# Reading a minibinder interface on a bacterial oxidase-family protein

Our target is a bacterial protein of the pyridoxamine 5'-phosphate oxidase family, or possibly one domain of it. The site we will look at centres on two loops, one carrying a pair of threonines and the other a tryptophan and a proline.

Here is the target: MSDTTLSRAGLLTFLREHRYGALGTRADDGSPQVALMGLAVTDDFEFVFDTLATTRKVANLRRDARCALTFGSTGGADHRTLQVEGLADELHGAELERLKQSYFAAFPQGRERASWPGLTYWRVRPHWARFSDFGATPPLVLTHDATALANLR

And here is our starting minibinder, 91 residues long: GEEARRARRAAARRLIDYIKAHPEKFTLQEIGYIMGDDNYVAPDDQPIVVSELLDHPKFGDLAAEQAAKKAENPALSEERREAYRRVARKR

The predicted pose of the binder on its target:
Amino acid sequence: MSDTTLSRAGLLTFLREHRYGALGTRADDGSPQVALMGLAVTDDFEFVFDTLATTRKVANLRRDARCALTFGSTGGADHRTLQVEGLADELHGAELERLKQSYFAAFPQGRERASWPGLTYWRVRPHWARFSDFGATPPLVLTHDATALANLR
Amino acid sequence: GEEARRARRAAARRLIDYIKAHPEKFTLQEIGYIMGDDNYVAPDDQPIVVSELLDHPKFGDLAAEQAAKKAENPALSEERREAYRRVARKR
């Protein structure tokens, strides 16, 4: 875990331990909508999830790729959170096959859903992220753009 | 918009057809989510799923239970409760 304030490995460990995040999308009228999602993450901070075409979030993301994610600890002594803003893209072809395997590694039950008609797979690529640890003294707040995430140790 | 709503409804009908063709591939818990979890089916389309499964030999009792409970659920809008009352009356 770490005495490090934020390393690539530390952030990935946090995300893999806290695999359920809230996904924010924008409805047709601009209203925010939020759904709890299981998200796999690649070493390059590609966030991957599945969802059915029958949902509002698929309609939202097909119209407006802008989205946000937040991940948090359950409380107690762990006060870490991550906020992410990024763009979602629906996966097809070779990218789908590659990232689908990353998703199944994190969520094996997703393999059984793969045959459901209308199941879609998505990637969020961050352009902004903010890590917070309010258990630290002083509180740690670190903001990253896409370049900073790509270069994160 | 209206195009997105039509697309979601069409997807819901395809999912219903698949459930009816392959009921052995679904647990009761999964069908419960498909009938009533906004993360599976948009709220406006959930009554259609419930209605279409009312006569299903495996899922019909669950569908009827869902319709009856939601028809009386004060957390739903009156429009939504009325939709489920109409579904419940079909049985």

On the target, the first loop runs from A53 to T55, with L52 on the strand before it and R56 and K57 in the helix after it. The second runs from S115 to P117. A strand bearing L36 and a loop bearing D28 also contribute.

The binder lays its first helix across both loops, while its second helix meets target W116 and its loop from N39 to A42 makes hydrogen bonds to the target. Every structure and outcome here comes from computed assessments of the interface, with nothing measured at the bench. We compare each mutant with the baseline, meaning the best design so far. Edits always refer to binder residues.

## 1. L15I+Y40L

We begin with L15I+Y40L, and predicted affinity decreases sharply. In the baseline, binder L15 rests against target P117, while Y40 lies against target L52 and W116 and hydrogen-bonds through its backbone to T54. The mutant cannot be placed reliably on the target. Losing a ring that spans both sides of the site could be costly, but this pair cannot tell us which edit is responsible.

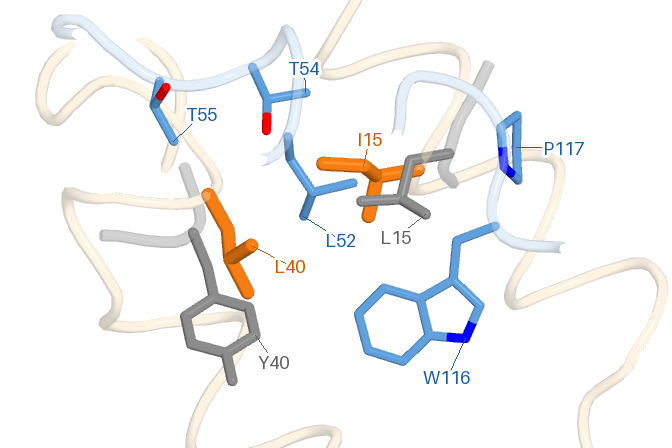
Y40L+L15I laid onto the baseline pose near target L52, T54, W116 and P117, with old side chains gray, new ones orange and target residues blue. Here and below, any dashes link polar atoms that lie close in one sampled model; the discussion ignores those that don't recur across predictions.

## 2. R80E

R80E is predicted to improve binding. Position 80 sits in the binder's fifth helix, and neither arginine nor glutamate makes a lasting contact with the target. Elsewhere, binder A11 loses touch with target T54. The contacts do not explain the gain, though reversing a charge could act indirectly. We carry R80E into the baseline.

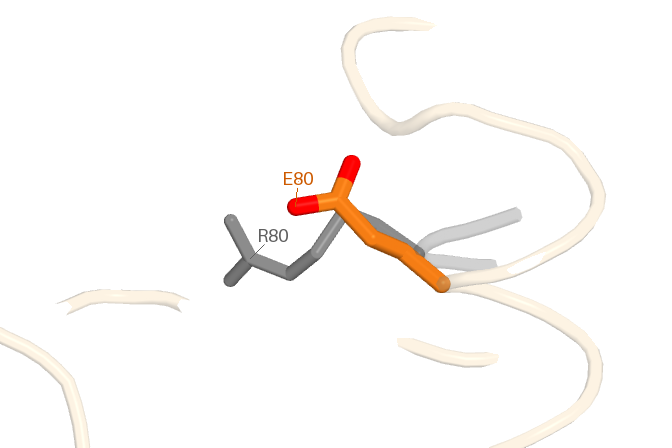
R80E, with no target residue near enough to be drawn.

## 3. I34F

I34F is predicted to be roughly neutral. In the binder's second helix, isoleucine touches target W116, and the longer phenylalanine reaches L52 as well. Binder L15 gains contact with target P117, but Y18 loses contact with W116. These changes may offset each other, and we keep the baseline.

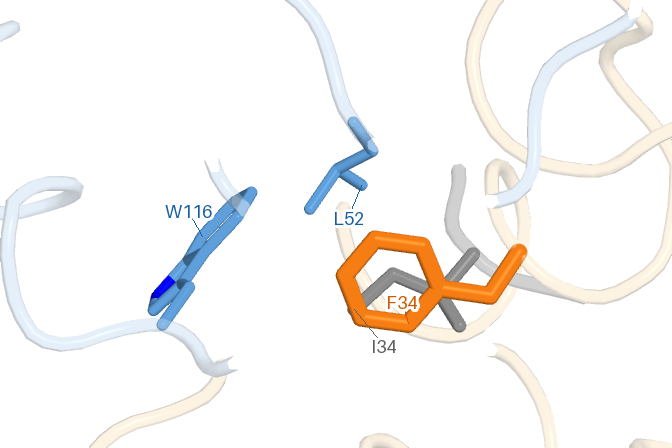
I34F beside target L52 and W116.

## 4. Y18W+F26H

The mutant Y18W+F26H comes out far behind in the prediction. Binder Y18, in the first helix, normally hydrogen-bonds to target S115 and sits against W116 and P117, while F26, in a loop, also leans on W116. After the edits, no dependable binding arrangement emerges. Tryptophan may be too bulky, histidine too polar, or both.

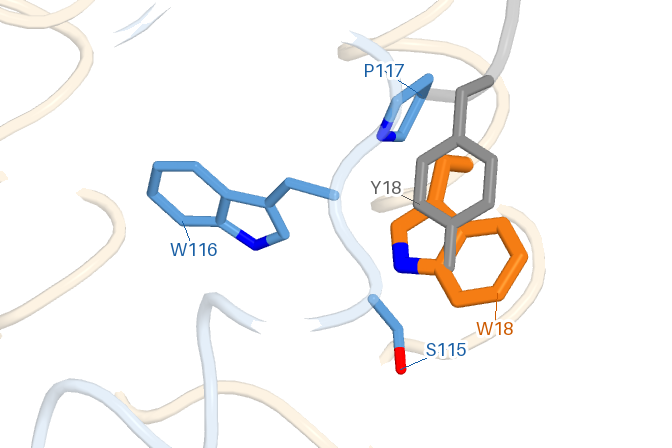
Y18W near target S115, W116 and P117.

## 5. R8L+Y18I

R8L+Y18I is predicted to be strongly deleterious. Binder R8 lies along target T54 and T55, and Y18, further down the same helix, covers the tryptophan loop. The model loses its certainty about where the binder sits. Both replacements are shorter, so the helix plausibly loses its hold on either loop or both.

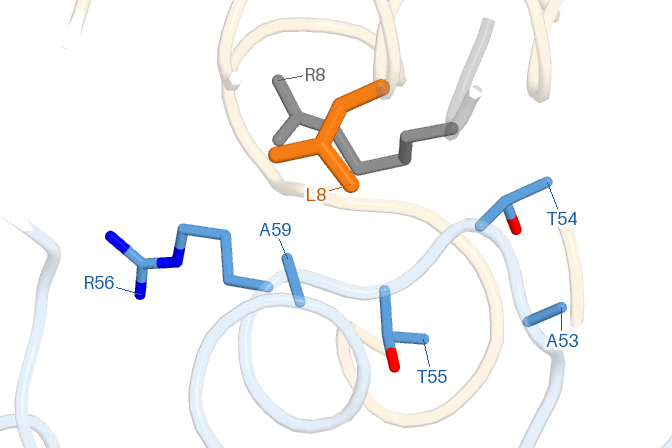
R8L near target A53, T54, T55 and R56.

## 6. R8Q+A11S

With R8Q+A11S, predicted affinity again falls steeply. Both positions face the threonine loop, with binder R8 against target T54 and T55 and A11 against A53. We get no trustworthy complex to inspect. Glutamine gives up length and charge, and serine puts a hydroxyl into a small nonpolar contact, so either could contribute.

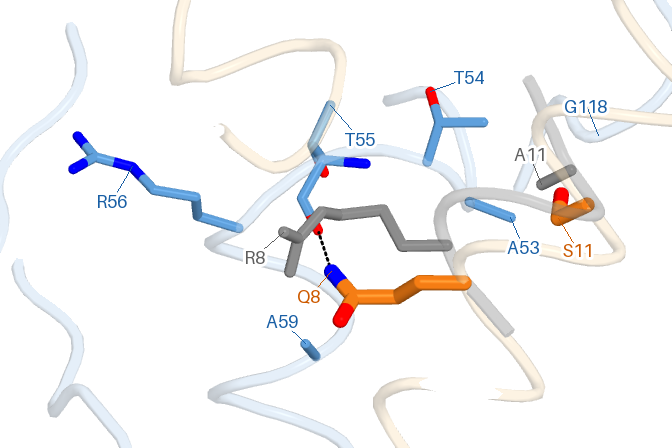
R8Q+A11S near target A53, T54, T55 and R56.

## 7. R14P

R14P scores far below the baseline. Binder R14 only grazes target P117, yet the proline mutant has no well-defined position on the target. The likely reason lies in the backbone. Proline lacks the amide hydrogen that a helix needs, and it may distort the very helix that presents R8, A11 and Y18.

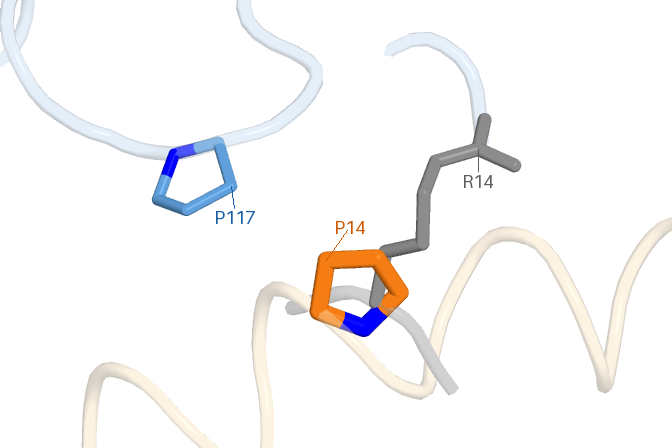
R14P near target P117.

## 8. N39Y

N39Y is predicted to impair binding severely. From the binder's loop, N39 makes a hydrogen bond to the backbone of target L36. With tyrosine there, the placement of the binder becomes uncertain. A compact amide is a good partner for an exposed backbone, and a large ring probably cannot reproduce that geometry.

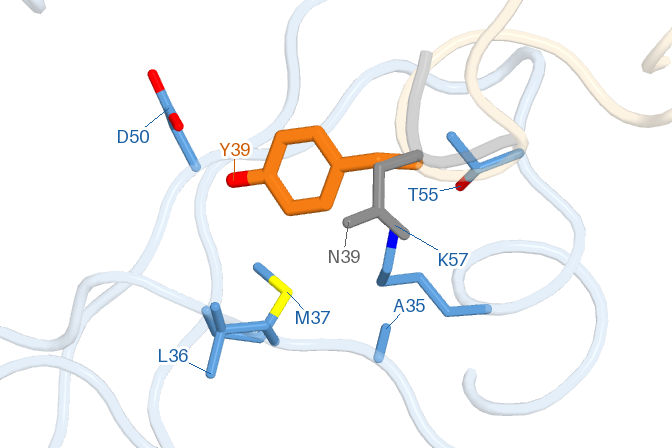
N39Y near target A35, L36, T55 and K57.

## 9. Y18F+D45V

Y18F+D45V comes out ahead in the prediction. Binder F18 gives up the hydrogen bond to target S115 but keeps its ring against W116 and P117. Position 45, in the third helix, has no persistent target contact before or after. We cannot divide the credit, but we do learn that the tyrosine hydroxyl is dispensable in this combination. Both edits join R80E in the baseline.

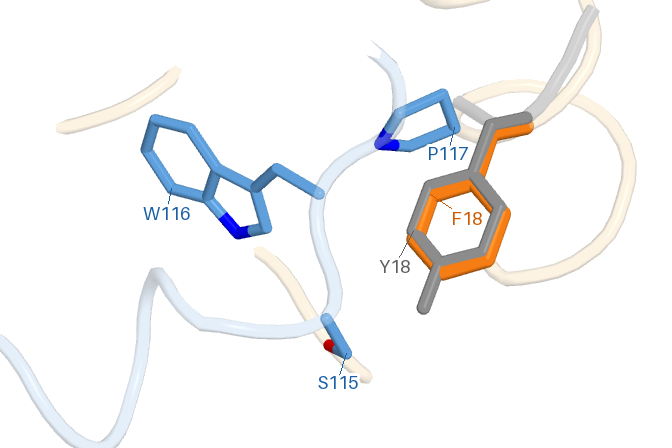
Y18F beside target S115, W116 and P117.

## 10. A11Q

For A11Q, the predicted decrease in affinity is large. Binder A11 nestles against target A53 and T54, and the glutamine mutant yields no reliable complex. This time the edit stands alone, so we can infer that the close approach of helix to loop leaves little room for a long polar side chain.

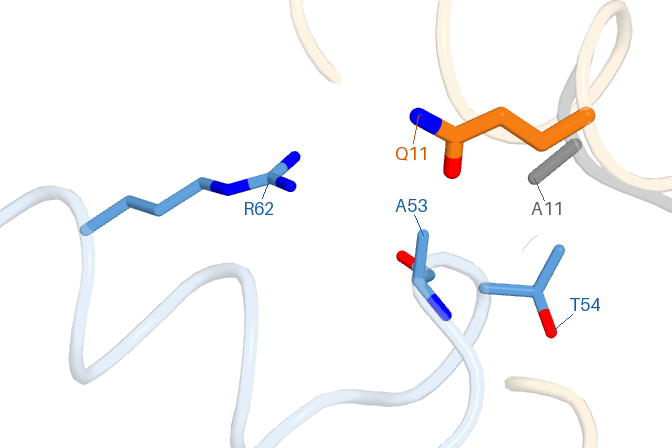
A11Q near target A53, T54 and R62.

## 11. A12V

A12V scores about level with the baseline. One step along the helix, binder A12 just brushes target T54, and valine makes fuller contact with it. There seems to be room here, but filling it brings no clear predicted benefit, so we stay with alanine.

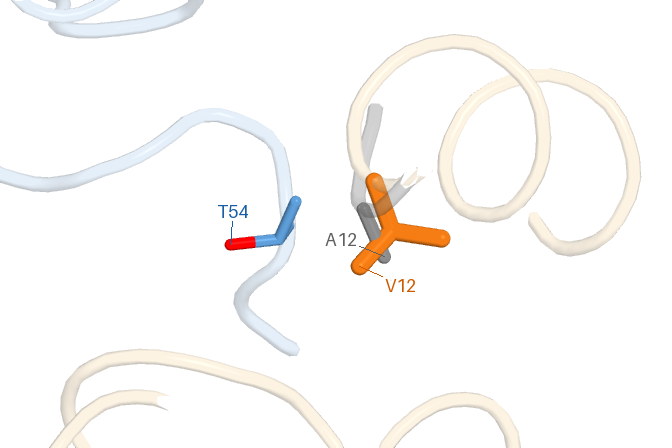
A12V beside target T54.

## 12. R8K

R8K is predicted to impair binding greatly. In this baseline, binder R8 stretches across target T54, T55 and R56, whereas lysine touches only T54. The hydrogen bond from binder N39 to target L36 also disappears. Both side chains are positive, so charge alone is not enough. Arginine's reach and broad, flat guanidinium group are probably what suit this surface.

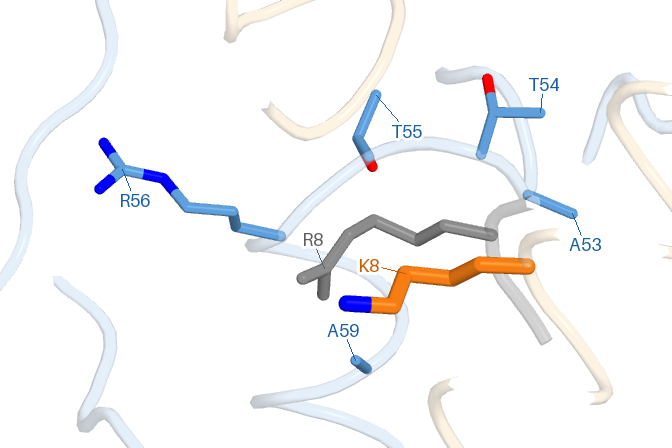
R8K beside target T54, T55 and R56.

## 13. L15I

L15I, now on its own, comes out behind in the prediction. Binder L15 has only glancing contact with target L52, W116 and P117, while isoleucine presses more closely on L52 and W116. Closer contact evidently need not help. Isoleucine branches near the backbone, which may suit this helix less well. The milder penalty suggests that Y40L contributed to the first mutant's loss, although the baseline has changed since then.

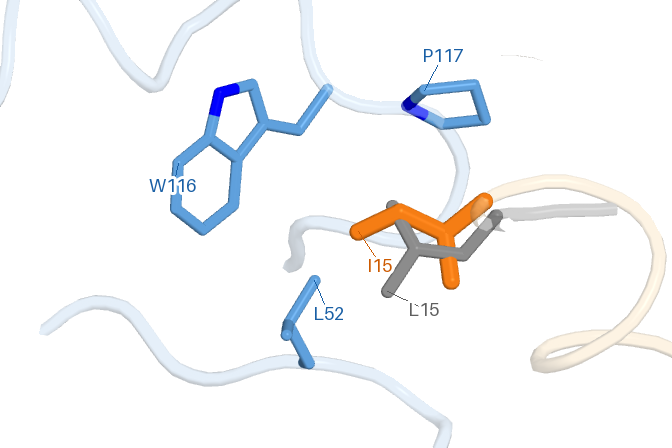
L15I beside target L52, W116 and P117.

## 14. A11Y+F18A

A11Y+F18A scores well below the baseline, a large drop. Binder A11 had fitted against target A53 and T54, and F18 against W116 and P117. The mutant finds no convincing place on the target. Crowding at position 11 would agree with A11Q, and removing the ring at 18 may add to the cost, but we cannot separate them.

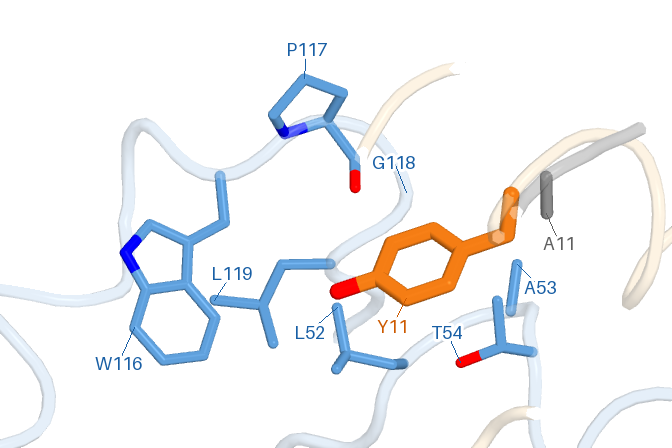
A11Y laid onto the baseline pose near target A53, T54, W116 and P117.

## 15. G1L

G1L is predicted to be deleterious. At the binder's N-terminus, glycine makes a backbone hydrogen bond to target D28. Leucine replaces that with simple side-chain contact. A greasy group beside a carboxylate is probably a poor exchange for a hydrogen bond, and we retain glycine.

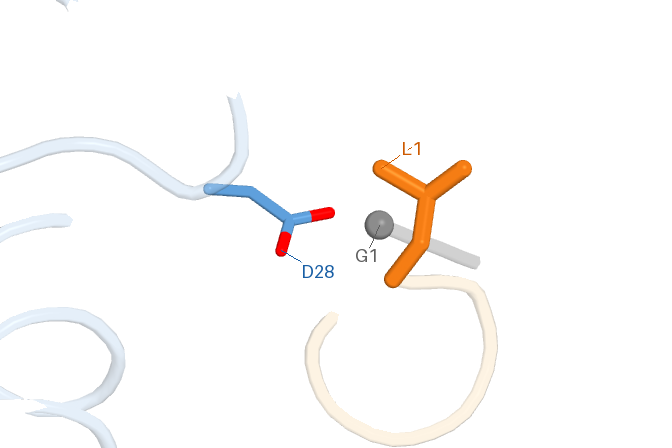
G1L beside target D28.

## 16. I34F

We return to I34F, and predicted affinity increases. As before, phenylalanine extends the contact from target W116 to L52, and binder residue 18 loses touch with W116. A ring is well suited to bridging these hydrophobic side chains. The baseline now includes Y18F+D45V, so the value of this edit may depend on its background, although the contacts do not show why. We keep it.

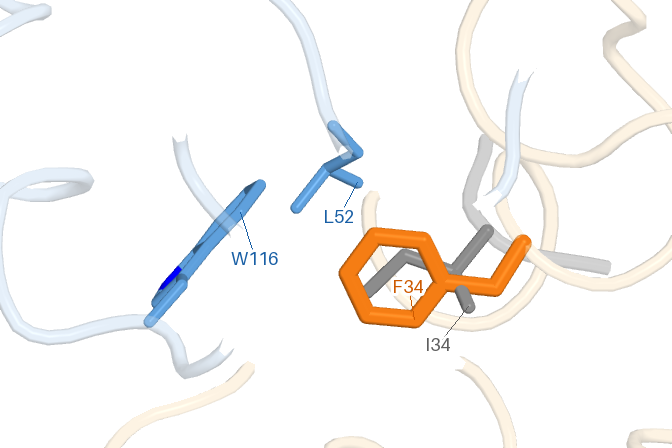
I34F next to target L52 and W116.

## What this target wants from a binder

The best design is R80E+Y18F+D45V+I34F, which comes out far ahead of the start in the prediction and has a confidently modelled interface.

Its sequence is: GEEARRARRAAARRLIDFIKAHPEKFTLQEIGYFMGDDNYVAPDVQPIVVSELLDHPKFGDLAAEQAAKKAENPALSEEEREAYRRVARKR

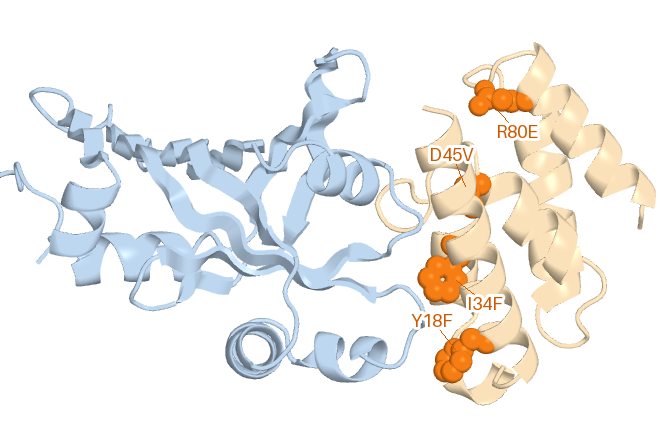
The whole final complex, with the target pale blue, the binder pale orange and the side chains that differ from the start as orange spheres.

Around the target's tryptophan loop, the predictions favor aromatic side chains. Binder F26, F34 and Y40 gather at target W116, with F34 and Y40 also reaching L52, while F18 rests on S115 and P117. Of these, only position 34 is tested alone. Next to them, leucine is preferred to isoleucine at binder position 15.

At the target's threonine loop, the predictions favor arginine at binder position 8 and a small alanine at 11, with the backbones of Y40 and A42 hydrogen-bonding to target T54. They also favor keeping binder N39 for the backbone of target L36, and binder G1 for target D28. Binder E80 and V45 come along without any direct contact to explain their role.

Finally, the predictions argue against proline within the first helix, bulk at binder position 11, lysine as a stand-in for R8, and trading the hydrogen bonds of N39 or G1 for larger, more hydrophobic side chains.